# Shaping a nanobody against YedF

The target was the sulfurtransferase-like selenium metabolism protein YedF, from Actinomycetes.

Target sequence: MTTRPDFTLDLCGESCPYPVIHTLEALEGLEPGQTLEVTTDCPQAFRNVPDDATAAGHELVGTPSRVGARMTFVFRRGEEAITPTKTSKTSWWRRN

Starting nanobody, numbered sequentially along its chain: DVQLVESGGGLVQAGGSLRLSCAASGFTVYDYTMYWGRQAPGKGREWVSGIIKYSNATAYASSVKGRFTISRDNAKNTLYLQMNNLKPEDTALYYCAKNEGFSLEGAYWGQGTQVTVSS

Predicted complex (target, then binder):
């Protein structure tokens, strides 16, 4: 699929390992099949983000792109994503 | 007690700008990942933007990327959404929300502020 991503997450300025942590947390908050574009400028994250996101069950869409010091990935939220602290939560919002 | 009070909505012509505010009490906004969401009449709630706890990292729905800017003023314990180049499809009730991470289950959110964009 070559469609525009549903969401973007800019992690530039974040040192490792936080790009991986934030990417996984953002993907968990999406509905299965939704896409997230992630941009990072931490070199270790260039490998670690796609490695850990795909290990968690998400799909790397297309080929990562690099522009200067930045690397951009697109992920699709997987059907049975793995999280460090699994819960039964399924709602994006609830009123106070 | 946790409370979120949104303000800054109104009627604006297409192409215009508004800045929404979310005054928080009962917690420190920097300690939580904070979100803006919106709900248009006859539609479900839509996630708009987020700013990550202990960080300046931000996330946006692609429909608003480049037009909206989320920010946080820790001294005022207030979350903002600067909305530029507004379009009629941005018309919605806008909410800020608090969560303990990116998990949105059980998110705490305010009453909302209405934004209406005329063509």
């Amino acid at each position: 699929m070559t469609t525009r991503p549903d969401f973007t997450l800019d992690l530039c300025g974040e040192s490792c390992p936080y790009p991986v942590i934030h990417t996984l947390e953002a993907l968990e908050g999406l509905e299965p099949g939704q896409t997230l574009e992630v941009t990072t400028d931490c070199p270790q994250a260039f490998r670690n983000v796609p490695d850990d996101a795909t290990a968690a069950g998400h799909e790397l869409v297309g080929t990562p792109s690099r522009v200067g010091a930045r690397m951009t990935f697109v992920f699709r939220r997987g059907e049975e994503a793995i999280t460090p602290t699994k819960t039964s939560k399924t709602s994006w919002w609830r009123r106070n | 007690d946790v409370q979120l009070v949104e303000s800054g909505g109104g009627l604006v012509q297409a192409g215009g700008s508004l800045r929404l505010s979310c005054a928080a009490s009962g917690f420190t906004v920097y300690d939580y990942t904070m979100y803006w969401g919106r709900q248009a009449p006859g539609k479900g709630r839509e996630w708009v933007s987020g700013i990550i706890k202990y960080s300046n990292a931000t996330a946006y729905a692609s429909s608003v990327k480049g037009r909206f800017t989320i920010s946080r003023d820790n001294a005022k314990n207030t979350l903002y959404l600067q909305m530029n180049n507004l379009k009629p499809e941005d018309t919605a009730l806008y909410y800020c929300a608090k969560n303990e991470g990116f998990s949105l289950e059980g998110a705490y959110w305010g009453q909302g502020t209405q934004v209406t964009v005329s063509s």

All structures, and every gain, loss or unchanged result, are computational estimates rather than measurements.

## The CDR2 and CDR3 loops

The first trial combined Thr58Ser in the binder's CDR2 loop with Phe102Arg and Tyr108Gln in CDR3, and was predicted to impair binding. Two aromatic side chains became polar, but neither this variant nor the starting nanobody could be placed reliably on YedF, so no contact explained the decline.

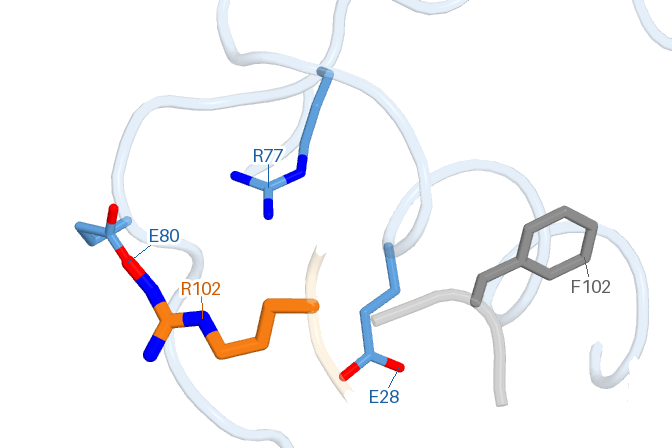
Phe102Arg (old side chain gray, new orange) with target Glu28, Arg77 and Glu80 (blue), the old binder laid onto the new pose. Each close-up shows one of several predicted models, with close polar atoms joined by dashes; the discussion ignores those that don't recur across predictions.

Ala59Ile and Ala97Tyr, also made in the starting nanobody, impaired predicted binding. Both put a bulky group in place of a methyl, one in CDR2 and one in CDR3. The binding mode remained uncertain, leaving the cause unclear.

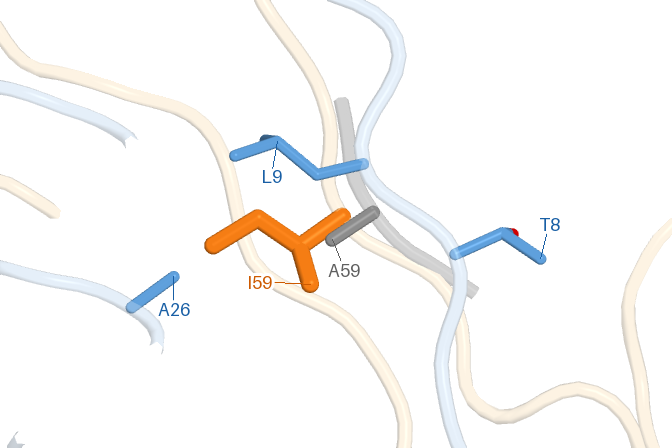
Ala59Ile with target Thr8, Leu9 and Ala26.

Thr58Lys in CDR2 and Gly101Ser in CDR3 were together predicted to improve binding greatly. A well-defined complex emerged, in which the backbone of binder Lys58 hydrogen-bonded to the backbone of Asp10, on a target strand. Binder Ser101 made no consistent contact. That bond did not involve lysine's charge, and the trial did not separate the replacements. Both entered the parent sequence, the best design so far and the base for subsequent trials.

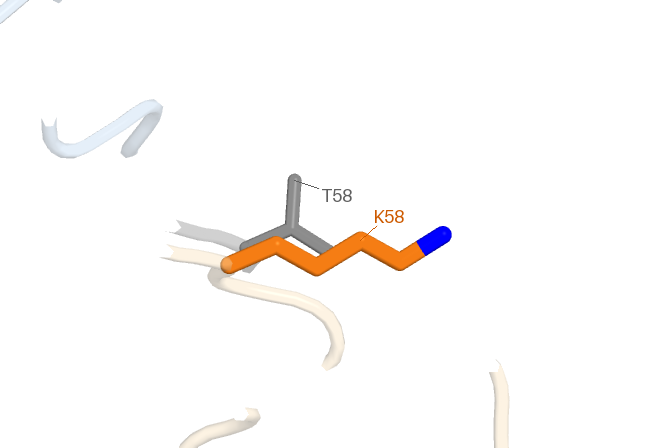
Thr58Lys, with no target residue near enough to be drawn.

With Ala57Val in CDR2, the prediction was severely impaired binding. The binder's alanine had rested against Glu14 in a target loop, whereas the valine variant had no reliable placement. Valine branches close to the backbone and may have been too bulky beside the hydrogen bond made by binder Lys58.

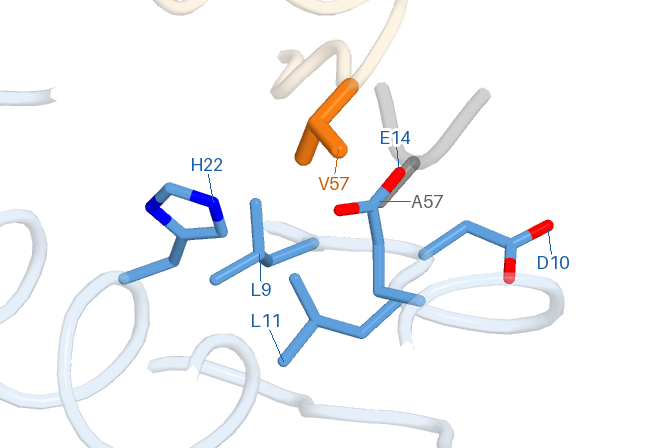
Ala57Val with target Leu9, Asp10, Leu11, Glu14 and His22.

Ala59His, Ala97Val and Phe102Asn were predicted to impair binding sharply. Binder Ala59 had nestled against target Leu9, while in CDR3 Phe102 had grazed target Glu25 and Ala97 had no stable partner. The new complex was poorly defined. A larger, more polar histidine may have fitted badly against the leucine, although any of the three replacements could have contributed.

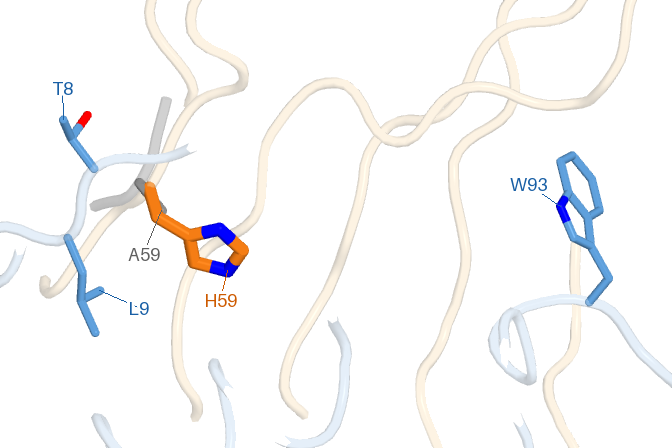
Ala59His with target Thr8, Leu9 and Trp93.

Ser101Phe, alone in CDR3, was predicted to improve binding. Where serine had made no lasting contact, phenylalanine brushed Glu25 and Gly29 on a target helix, and the binder shifted. The ring may have covered a little helix surface or favored a different loop shape, but such light contacts offered only a partial explanation. Phe101 joined the parent sequence.

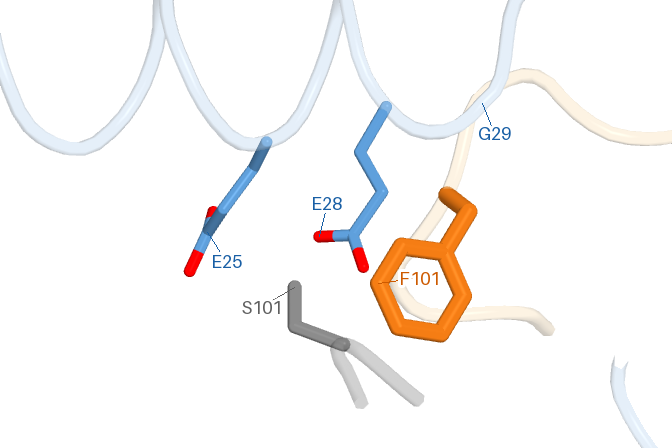
Ser101Phe with target Glu25, Glu28 and Gly29, the old binder laid onto the new pose.

A trial of Ala57Tyr, Ser103Arg and Glu105Asn greatly impaired modelled binding. Binder Ala57 had fitted against target Leu11 and Glu14. In CDR3, Ser103 had lacked a regular partner and Glu105 had only skimmed target Lys86 and Thr90. The variant could not be positioned with confidence. Crowding at position 57 would agree with the valine result, though tyrosine was not tested alone.

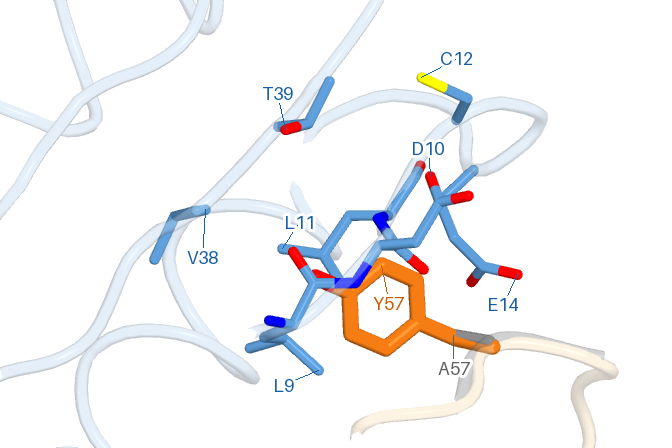
Ala57Tyr laid onto the earlier design's pose, with target residues including Leu9, Asp10, Leu11 and Glu14.

## CDR2 along the target's helix and strand

Ile52Met in CDR2 was predicted to impair binding. Isoleucine had leaned on His22 of the target helix, and the longer, more flexible methionine reached target Leu9 as well. The binder moved, and its Thr33 gained a hydrogen bond to target Glu25. These added contacts did not explain the decline, a reminder that touching more of a target need not mean fitting it better.

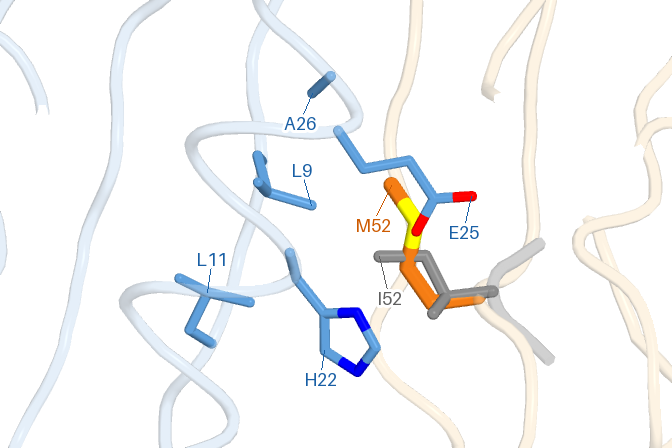
Ile52Met with target Leu9, Leu11, His22, Glu25 and Ala26.

Next came Ile52Asn, Ser55Asn and Tyr108Leu, which strongly impaired predicted binding. Binder Ile52 had packed against target His22, while binder Ser55 and Tyr108 had lightly touched target Glu14 and Arg95, respectively. No dependable arrangement remained. Trading a hydrophobic side chain for a polar amide at position 52 may have removed useful packing, but the other replacements could also have mattered.

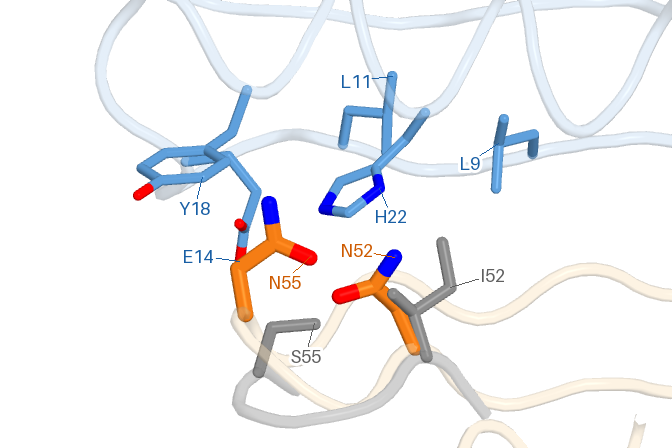
Ile52Asn and Ser55Asn laid onto the earlier design's pose, with target Leu9, Leu11, Glu14, Tyr18 and His22.

The single replacement Lys58Ala was predicted to impair binding severely. The binder's lysine had shared a backbone hydrogen bond with target Asp10, and without it the binding mode became uncertain. Alanine has the same backbone groups, so the bond alone could not account for this. Lysine's length or positive charge may have helped indirectly near the acidic aspartate.

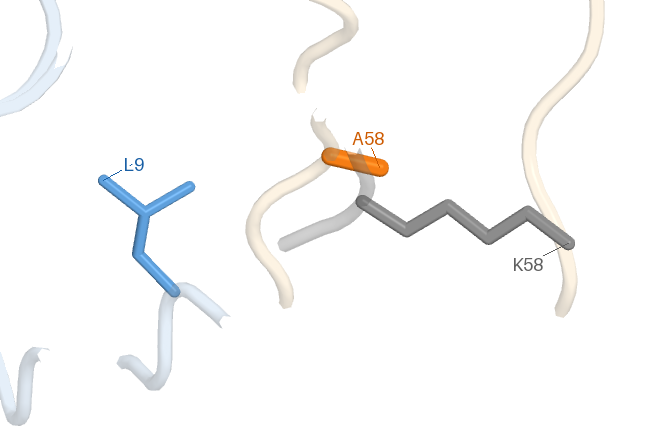
Lys58Ala with target Leu9.

Together, Ile52Trp, Phe101Lys and Leu104His impaired computed binding. Tryptophan kept isoleucine's contact with target His22, added target Leu9 and Ala26, and hydrogen-bonded to target Glu25. As the binder shifted, its Asn56 gained a backbone hydrogen bond to target Glu14 and its Ala57 lost packing against target Leu11. In CDR3, Lys101 and His104 gave up their predecessors' faint contacts with the target's helix and Thr90. The losses may have outweighed what the large ring added.

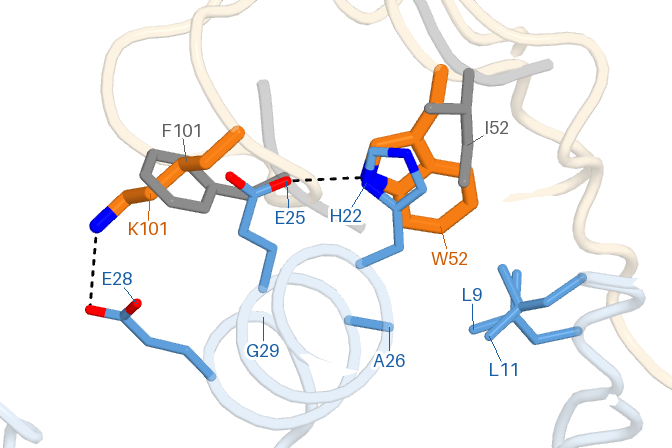
Ile52Trp and Phe101Lys with target residues including Leu9, His22, Glu25, Ala26 and Gly29.

For Ser55Arg, Ser103Asn and Glu105Gly, the prediction was greatly impaired binding. Binder Ser55 had just reached target Glu14, binder Glu105 had grazed target Lys86 and Thr90, and binder Ser103 had no settled contact. Although arginine can pair with glutamate, the variant found no convincing placement. The sparse earlier contacts did not explain so large an effect.

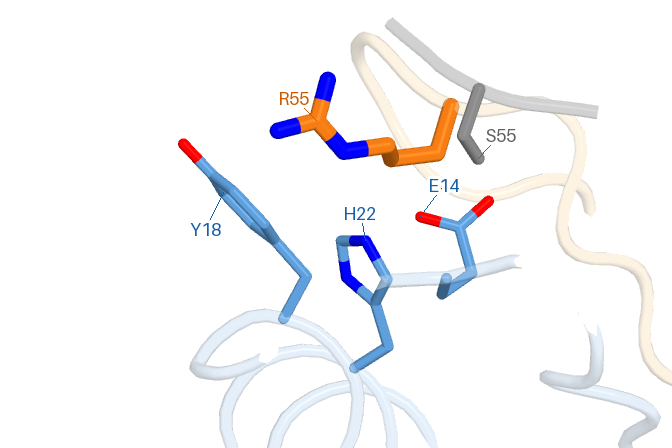
Ser55Arg with target Glu14, Tyr18 and His22.

## Around the target's Glu14 and Glu25

Thr33Asn in CDR1, Ile52Met in CDR2 and Glu100Leu in CDR3 were predicted to improve binding. Binder Asn33 hydrogen-bonded to target Glu25, where threonine had made no persistent contact, and binder Met52 packed against that glutamate as well as target His22. Neither residue at binder position 100 engaged the target consistently. The binder resettled, loosening Ala57 from target Leu11 and Glu14.

Because Ile52Met alone had been unfavorable, the gain apparently needed at least one of its companions. Asparagine's longer reach may have suited the glutamate, or removing a negative charge may have helped near an acidic surface. All three replacements passed into the parent sequence.

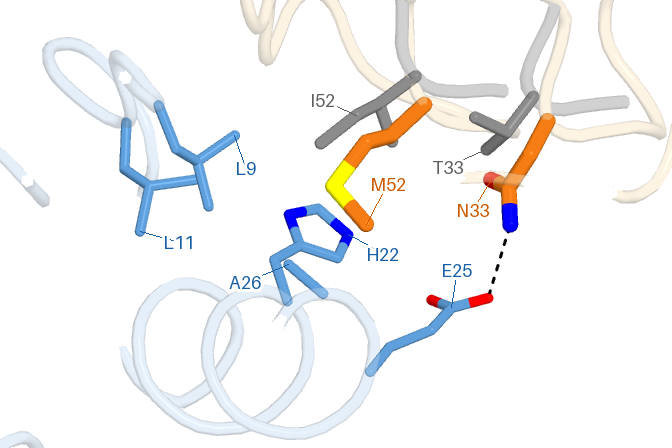
Ile52Met and Thr33Asn with target Leu9, Leu11, His22, Glu25 and Ala26.

Ser55Ile impaired predicted binding. By now binder Ser55 was hydrogen-bonding to target Glu14, whereas isoleucine could only pack against that residue and target His22. The binder also moved, with its Met52 exchanging target Glu25 for Leu9. A small hydroxyl probably suited the charged end of Glu14 better than a hydrocarbon did.

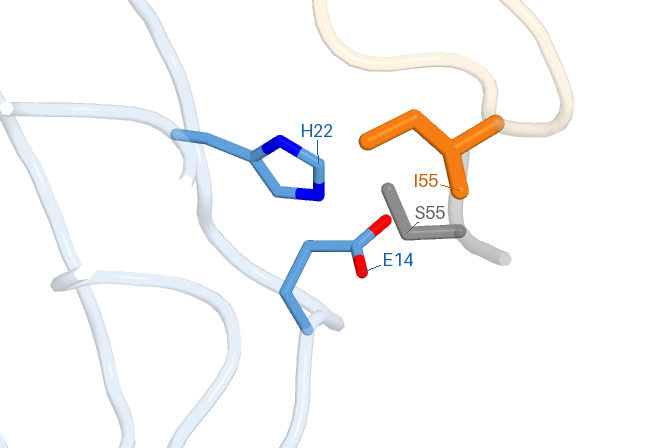
Ser55Ile with target Glu14 and His22.

The combination of Ala57Gly, Asn99Gly and Leu104Phe was predicted to improve binding. Binder Gly57 kept alanine's light contacts with target Asp10, Leu11 and Glu14, but not those with Leu9 and His22. CDR3 positions 99 and 104 had no stable target partner before or after.

In the shifted complex, binder Lys53 formed a salt bridge with target Glu25, binder Ser55 packed against target Glu14, and binder Met52 traded target Glu25 for Leu9. Glycine's small size and flexibility may have let CDR2 settle differently, though no replacement was isolated. The parent sequence took on all three.

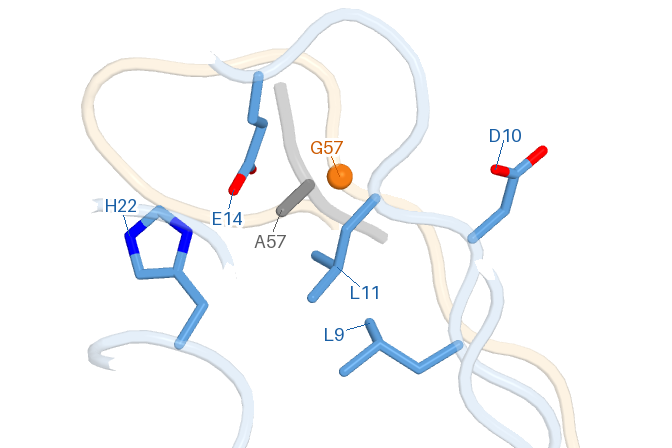
Ala57Gly with target Leu9, Asp10, Leu11, Glu14 and His22.

## The hydrophobic contacts and their surroundings

Phe102Ile in CDR3 was predicted to impair binding. The phenylalanine had lain against a hydrophobic patch formed by target Phe7, Ala26, Leu30 and Leu36. Isoleucine lost Leu36, kept the others and added target Gly29. Nearby, binder Phe101 gained packing against target Ala26, while binder Ser103 lost it against Gly29. The aromatic ring seemed to span this patch between helix and strands better than a shorter, branched chain.

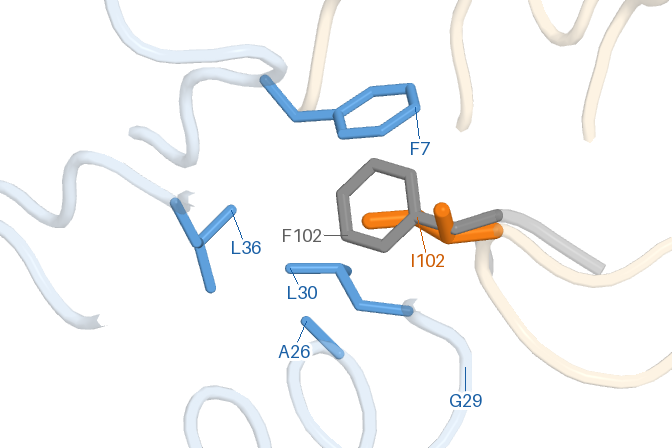
Phe102Ile with target Phe7, Ala26, Gly29, Leu30 and Leu36.

Glu105Asn left predicted binding essentially unchanged. Neither side chain at this CDR3 position held a steady contact, which suggested that its charge mattered little. Binder Ser103 lost its packing against target Gly29 without evident cost. The parent sequence kept Glu105.

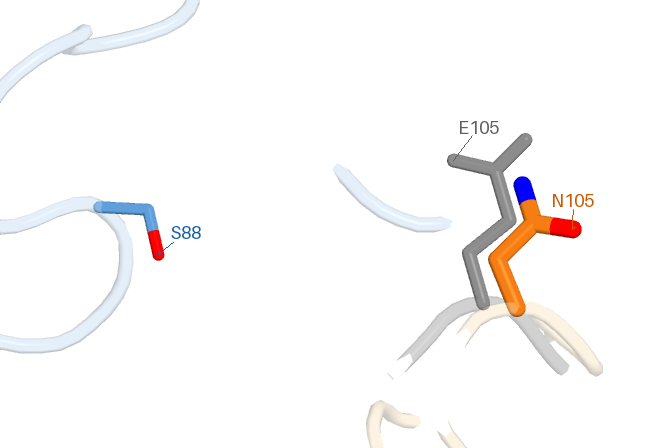
Glu105Asn with target Ser88.

Met52Ile, Asn56Ser and Phe104Leu together impaired modelled binding. Binder Ile52 retained target His22 but lacked methionine's contact with Leu9. Binder Ser56 brushed target Asp10, as asparagine had, along with Cys12, and binder position 104 still had no regular partner. The binder also lost the salt bridge from its Lys53 to target Glu25 and the packing of its Ser103 against target Gly29. A looser CDR2 fit was plausible, but could not be assigned to one replacement.

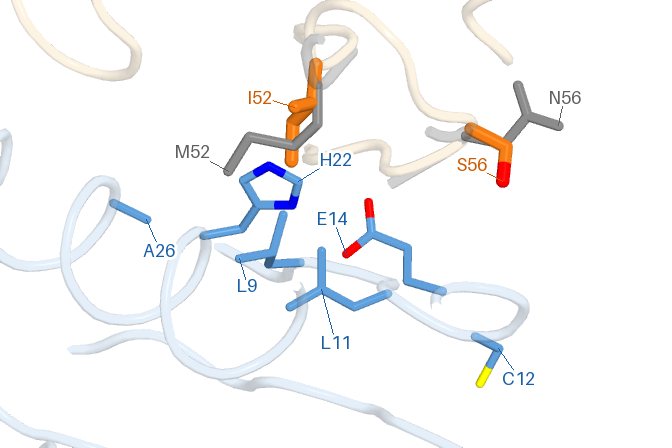
Met52Ile and Asn56Ser with target Leu9, Leu11, Cys12, Glu14, His22 and Ala26.

## The whole interface

The best design carried Thr33Asn, Ile52Met, Ala57Gly, Thr58Lys, Asn99Gly, Glu100Leu, Gly101Phe and Leu104Phe. Together these were predicted to improve binding greatly over the starting nanobody, with a confidently modelled interface.

Final sequence: DVQLVESGGGLVQAGGSLRLSCAASGFTVYDYNMYWGRQAPGKGREWVSGIMKYSNGKAYASSVKGRFTISRDNAKNTLYLQMNNLKPEDTALYYCAKGLFFSFEGAYWGQGTQVTVSS

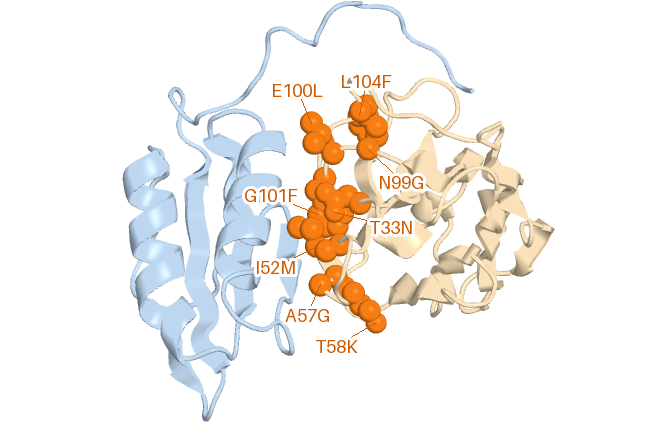
The final complex, with YedF pale blue, the nanobody pale orange and side chains that differ from the start as orange spheres.

The predictions favored a binder that paired its backbone with the target's N-terminal strand and the adjoining loop. Binder Lys58, Tyr60 and Ser62 bonded this way to target Asp10, Thr8 and Asp6, respectively. Alongside them, binder Ala59 covered target Leu9, and framework Trp47 and Ala61 met target Phe7.

Among the binder's side chains, the predictions preferred an aromatic ring at 102 for the hydrophobic patch, a small hydrogen-bond donor at 55 for target Glu14, lysine over alanine at 58, and phenylalanine over serine at 101. Target Glu25 found polar partners in binder Asn33 and Lys53. Binder Met52 bridged target Leu9 and His22, but was favored only in company with other replacements.

The predictions argued against bulk at binder position 57, a hydrocarbon at 55, and shrinking Lys58 or Phe102. They also gave no dependable reward for extra contacts at position 52, where the fit of the surrounding loops appeared to matter more.